User: The target is a LuxR C-terminal-related transcriptional regulator from Serratia.

Target sequence: MDRDHIKITERERDVLICLSFGMDLSNVASFLDIHRKTASYYKNSIMKRLGFRKTALLLEWLRTESARELIYYN

Starting nanobody, numbered sequentially: QVQLVETGGGLVQPGGSLKLSCAASGSTFGLLAMGWYRQAPGKQRELVATMTTNGNIYSEDSVKGRFTISRDNAKNTVYLQMNSLKPEDTAVYYCNALYRGRGLVMYWGQGTQVTVSS

All structures, and all verdicts on whether binding rises, falls or holds, are computed rather than measured.

In the first round, what's the binding outcome of the binder mutations A33M and T52I?

Advisor: A predicted reduction. In the starting design, A33 in CDR1 rests on target F21, and T52 in CDR2 meets target M23 and F31. The variant cannot be placed reliably, perhaps because the larger side chains crowd this patch. The starting design remains the parent, the design on which the next mutations are made.

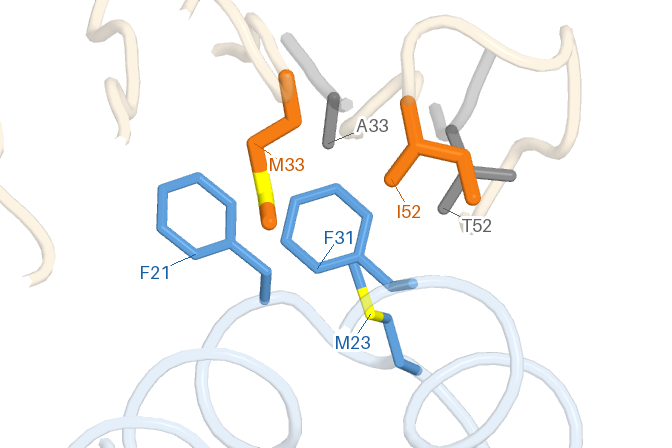
A33M and T52I near target F21, M23 and F31, with old side chains gray, new ones orange and target residues blue. The close-ups each come from a single predicted structure, whose polar contacts are dashed; some don't hold up in repeat predictions, and the text doesn't count them.

User: Would N54S with L104D be a step backward?

Advisor: Yes, predicted binding worsens sharply, and both are dropped. The parent's N54 touches target F31, while L104 in CDR3 lies against target D14, I17 and L32. No dependable pose emerges, but aspartate would plausibly repel D14 and suit the two hydrophobic neighbors poorly.

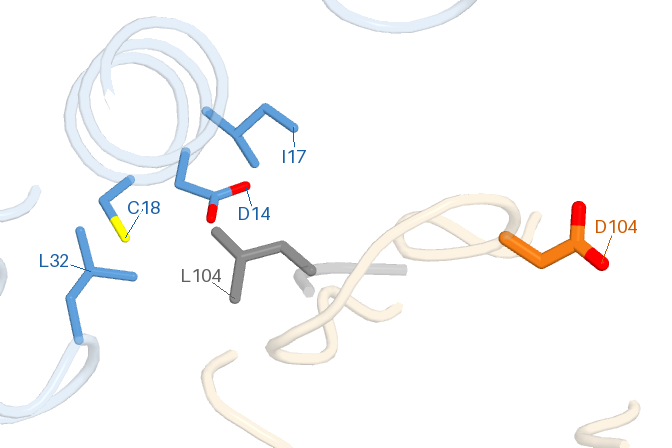
L104D laid onto the parent's pose, near target D14, I17 and L32.

User: Is the binder improved by T53L, Y58Q and M106I?

Advisor: It appears not; predicted binding is about level, so the parent stays. Binder position 53 loses a marginal contact. Q58 still meets target G22 but trades a hydrogen bond to R63 for one to the S20 backbone. I106 keeps target Y72 and exchanges F21 for I17. These swaps may roughly cancel.

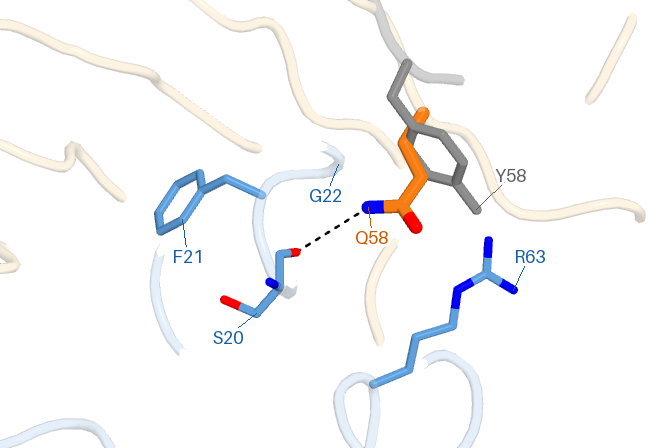
Y58Q with target S20, F21, G22 and R63.

User: Is the variant with L32Y, T53L and G103Y better than the parent, worse, or the same?

Advisor: Worse, by prediction, and it is set aside. Binder L32 leans on target F31, while T53 only grazes it and G103 skims target E10 and D14. The added bulk may not fit, though without a trustworthy pose the cause stays open.

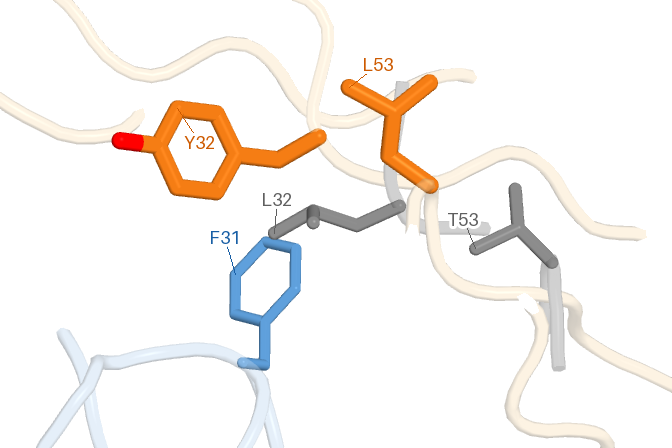
L32Y and T53L beside target F31.

User: Can a variant with L32E and A33I out-bind the parent?

Advisor: No, it is predicted to fall short, and the parent stands. The original residues contact target F31 and F21 respectively, and the variant has no reliable placement. As in the first round, enlarging A33 may cause crowding, although the new charge beside it could also matter.

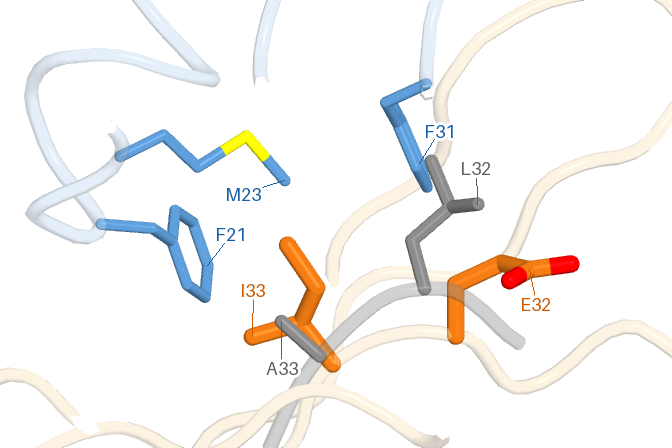
A33I and L32E near target F21, M23 and F31.

User: What's the binding outcome of N96T with L98I?

Advisor: A predicted improvement, making this the new parent. Both CDR3 positions stay on target F21, and I98 keeps target I17 while adding F31. Binder L47 now reaches F21 too, and L104 gains F31 and a backbone hydrogen bond to target D14. Hydrogen bonds from binder N56 and R100 disappear, but the two beta-branched side chains may seat the binder more snugly on the hydrophobic patch.

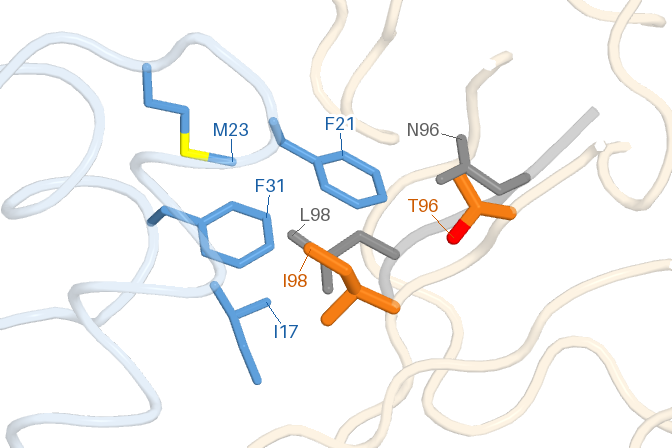
L98I and N96T with target I17, F21, M23 and F31.

User: Would G35Q with T96I be a step backward?

Advisor: Yes, a large one in the prediction, so neither is kept. Binder G35 sits just at the edge of target F21, and T96 presses against that ring. The variant finds no convincing pose. Glycine has no side chain, so glutamine may demand room that F21 needs, especially with position 96 also enlarged.

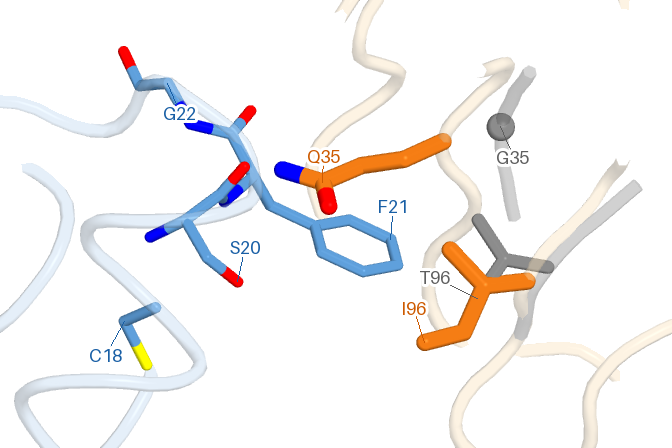
G35Q and T96I laid onto the parent's pose, near target S20, F21 and G22.

User: Is the binder improved by A33Y, I98L and M106W?

Advisor: It appears not; predicted binding worsens and the parent stays. Y33 adds target M23, W106 adds target I17, and L98 keeps the same partners. However, binder T52 loses target F31, and L104 loses its backbone hydrogen bond to target D14. The big rings may gain their contacts by displacing others.

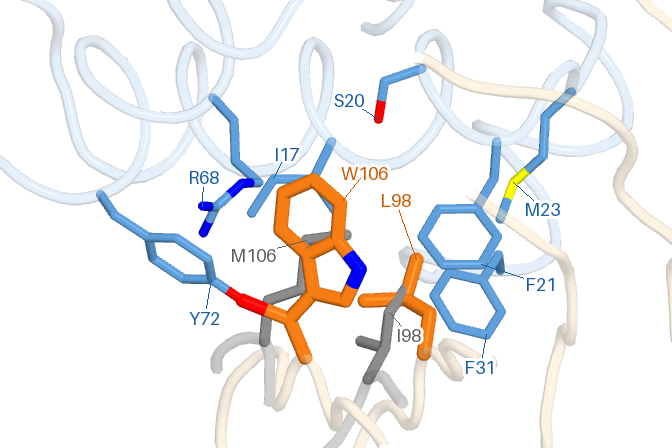
M106W and I98L with target I17, F21, F31 and Y72.

User: Do L104T and M106T leave binding better, worse, or the same?

Advisor: Worse, as modelled, so both are discarded. T104 makes extra hydrogen bonds with target R13 and D14 but gives up F31 and L32, and T106 trades target F21 for I17. Binder R100 also comes near the like-charged target R11. The polar gains apparently fail to repay the lost hydrophobic packing.

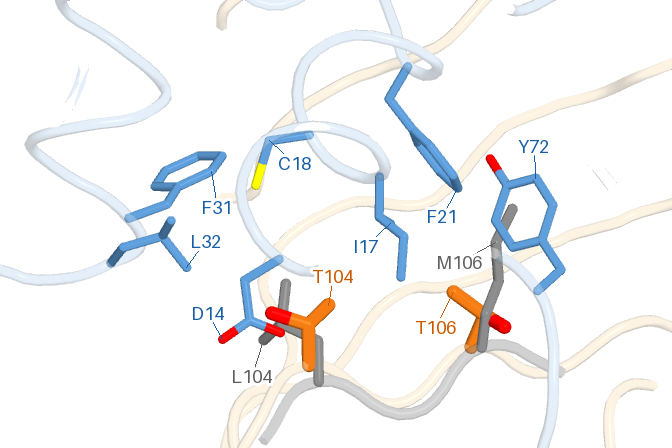
L104T and M106T with target D14, I17, F21, F31, L32 and Y72.

User: Can a variant with T96N, I98L and V105T out-bind the parent?

Advisor: No, it is expected to fall short. Restoring N96 and L98 undoes the earlier gains: binder positions 98 and 104 leave target F31, L47 leaves target F21, and the backbone bond to target D14 goes. Position 105 has no stable contact either way, which points to the T96 and I98 pair. The parent keeps both.

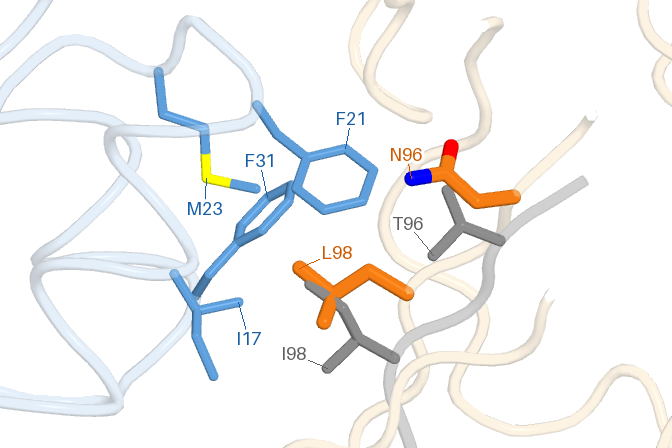
I98L and T96N with target I17, F21, M23 and F31.

User: What's the binding outcome of A33G, N56D and Y58D?

Advisor: A predicted reduction, leaving the parent in place. The methyl group of A33 touches target F21 and F31, whereas glycine hardly reaches F21. D56 still only brushes target N27, and D58 still meets target G22. Losing the methyl may leave a gap, though the aspartates could contribute.

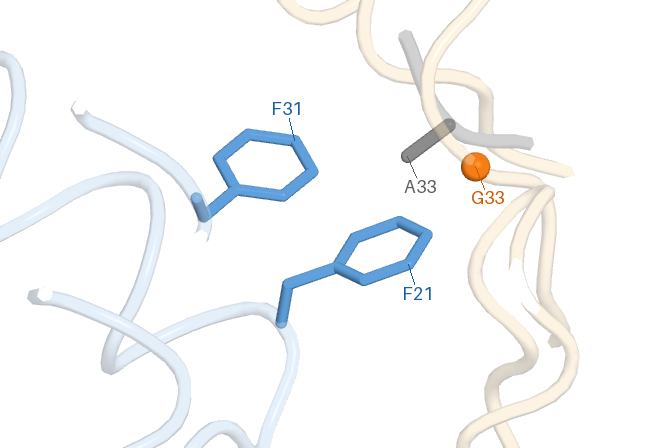
A33G beside target F21 and F31.

User: Would Y58L, T96E and A97K be a step backward?

Advisor: Yes, modelled binding worsens, and none is retained. E96 forms a salt bridge with target R68, but L58 loses target G22 and K97 finds no lasting partner. Binder T52 and M106 also slip off target F31 and F21 respectively. A charge next to F21 may cost more than the salt bridge returns.

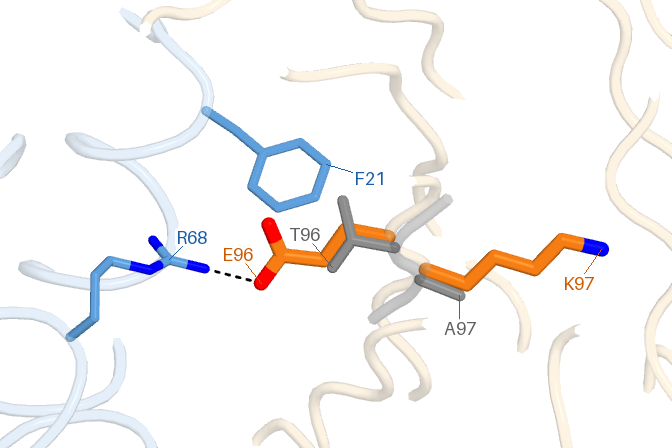
T96E and A97K with target F21 and R68.

User: Is the binder improved by L32K and Y58F?

Advisor: It appears so in the prediction, and this becomes the parent. Binder K32 still lies against target F31, presumably using its hydrocarbon stem. F58, lacking the hydroxyl, extends its contact from target G22 to M23 and N27, although binder E60 loses its salt bridge to target R63. The broader packing may help, but neither mutation is tested alone.

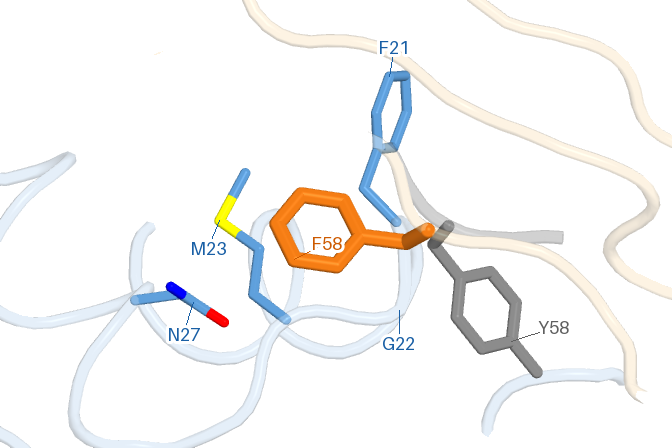
Y58F with target F21, G22, M23 and N27.

User: With N56E and M106Q, is binding better, worse, or the same?

Advisor: About the same, by prediction, so the parent is unchanged. The longer E56 reaches target N27 with a hydrogen bond, while Q106 gives up packing on target F21 for glancing contacts. The two may offset each other, or both may matter little.

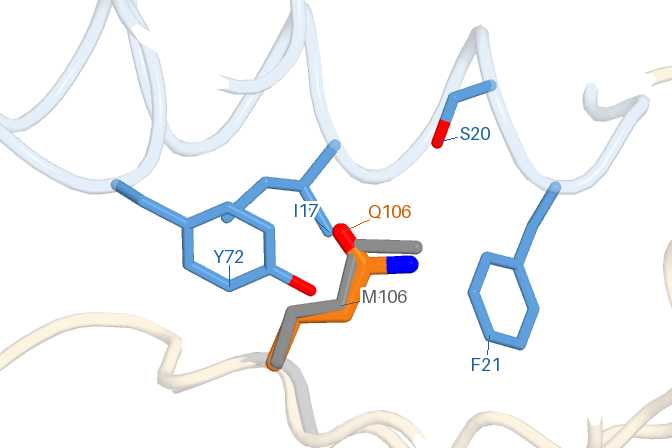
M106Q with target I17, S20, F21 and Y72.

User: Can a variant with R102N and L104K out-bind the parent?

Advisor: No, it is predicted to fall far short and is dropped. Binder R102 scarcely meets target E10, but L104 nestles among target D14, I17, F31 and L32. The variant cannot be positioned with confidence. Together with the L104D round, this suggests that the site dislikes either charge.

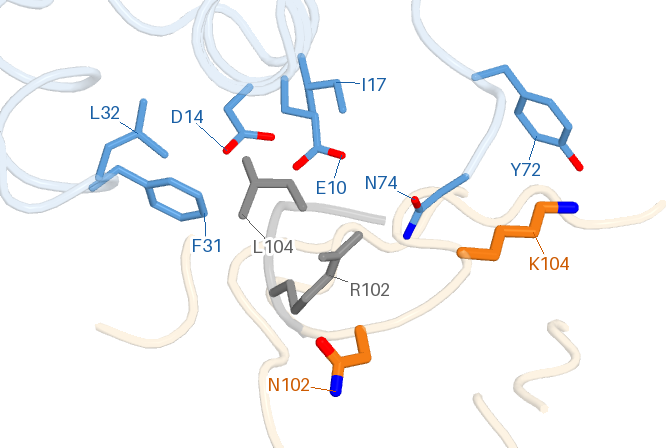
L104K and R102N laid onto the parent's pose, near target E10, D14, I17, F31 and L32.

User: What's the binding outcome of T52S with L104I?

Advisor: A large predicted reduction, so the parent stays. I104 keeps leucine's packing partners but loses the backbone bond to target D14. Binder S52 and A33 lose target F31, and F58 loses target M23 and N27. Even these conservative mutations seem to loosen the fit across all three loops.

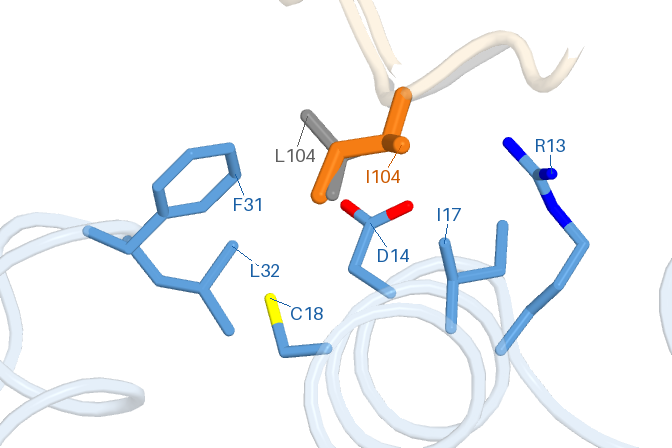
L104I with target R13, D14, I17, F31 and L32.

User: Would F29S, V105I and M106Q be a step backward?

Advisor: No, a predicted step forward, and all three enter the parent. Binder positions 29 and 105 have no persistent target contact before or after. Position 106 moves from target F21 to I17, and binder W108 loses target Y72. These contacts do not explain the gain, and M106Q was earlier part of a tie.

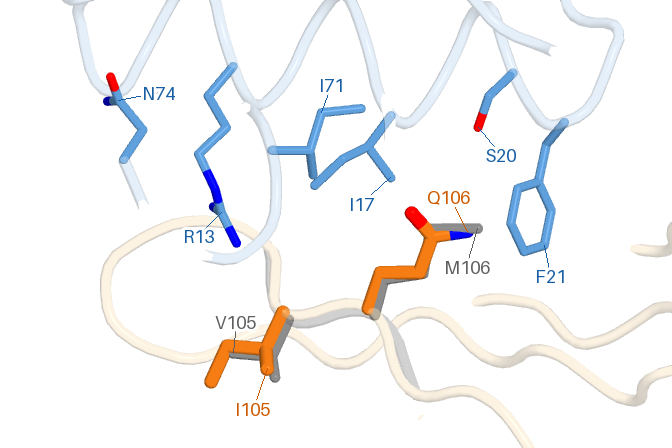
M106Q and V105I near target R13, I17, S20 and F21.

User: Is the binder improved by I98L and Q106M?

Advisor: It appears not; computed binding worsens, and neither is kept. L98 still meets target I17, F21 and F31, while M106 leaves I17 for F21 and Y72. Binder W108 shifts from target R68 to Y72. The contacts offer no clear cause, though isoleucine's shape may fit better at 98.

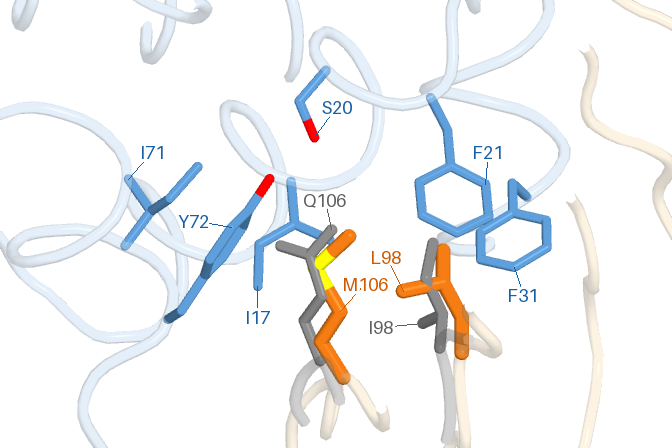
I98L and Q106M with target I17, F21, F31 and Y72.

User: Is the variant with F58Y and I98L better, worse, or the same?

Advisor: Worse, by prediction, so the parent holds. Both residues keep their partners, but the framework contacts shift: binder E60 regains target R63 as Q44 and E46 lose it, and W108 leaves target R68. Every variant restoring L98 fares worse, which suggests a preference for isoleucine, though other mutations always accompany it.

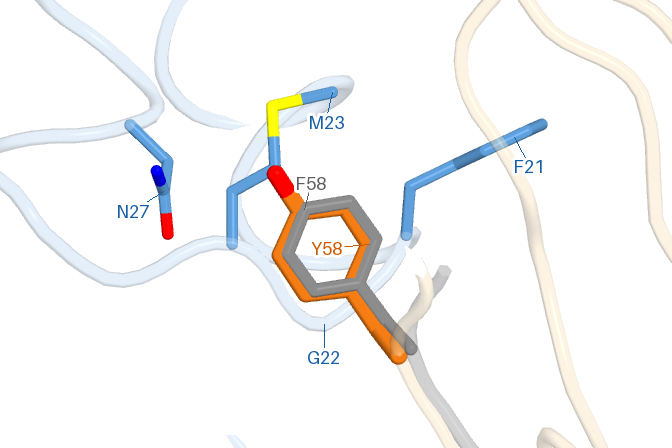
F58Y with target F21, G22, M23 and N27.

User: Which design is best overall?

Advisor: The one carrying F29S, L32K, Y58F, N96T, L98I, V105I and M106Q. It is predicted to bind far better than the start, with moderate confidence in the modelled interface.

Final sequence: QVQLVETGGGLVQPGGSLKLSCAASGSTSGLKAMGWYRQAPGKQRELVATMTTNGNIFSEDSVKGRFTISRDNAKNTVYLQMNSLKPEDTAVYYCTAIYRGRGLIQYWGQGTQVTVSS

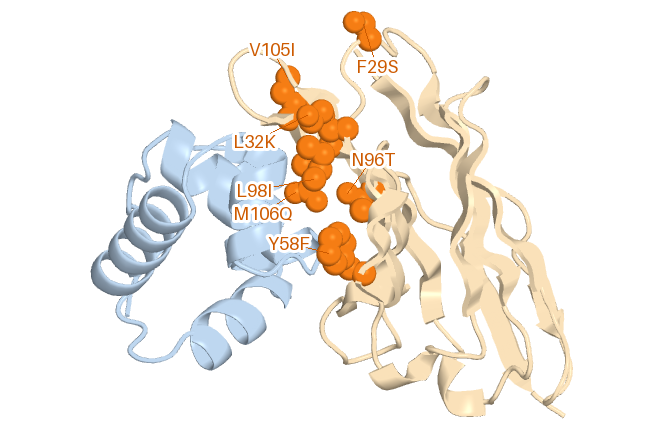
The final complex, with the target pale blue, the binder pale orange and side chains that differ from the start as orange spheres.

User: What does this target want from a binder?

Advisor: The predictions favor a close fit around target I17, F21 and F31, though mutations always come in groups, so individual preferences are inferred. The binder's core is a small A33, beta-branched T52, T96 and I98, and L47 and T50 against F21. Leucine is favored at 104, packing on target I17, F31 and L32 while its backbone bonds to R13 and D14.

Toward the edges, the predictions favor phenylalanine at binder position 58, over target G22, M23 and N27, and accept lysine at 32 and glutamine at 106. Framework Y37, E46 and W108 add contacts to target S20, R63 and R68 respectively.

They disfavor bulk at binder positions 33 and 35, glycine at 33, leucine at 98, and charged or polar side chains at 104. An extra hydrogen bond or salt bridge is not expected to pay off when it costs packing on the hydrophobic patch.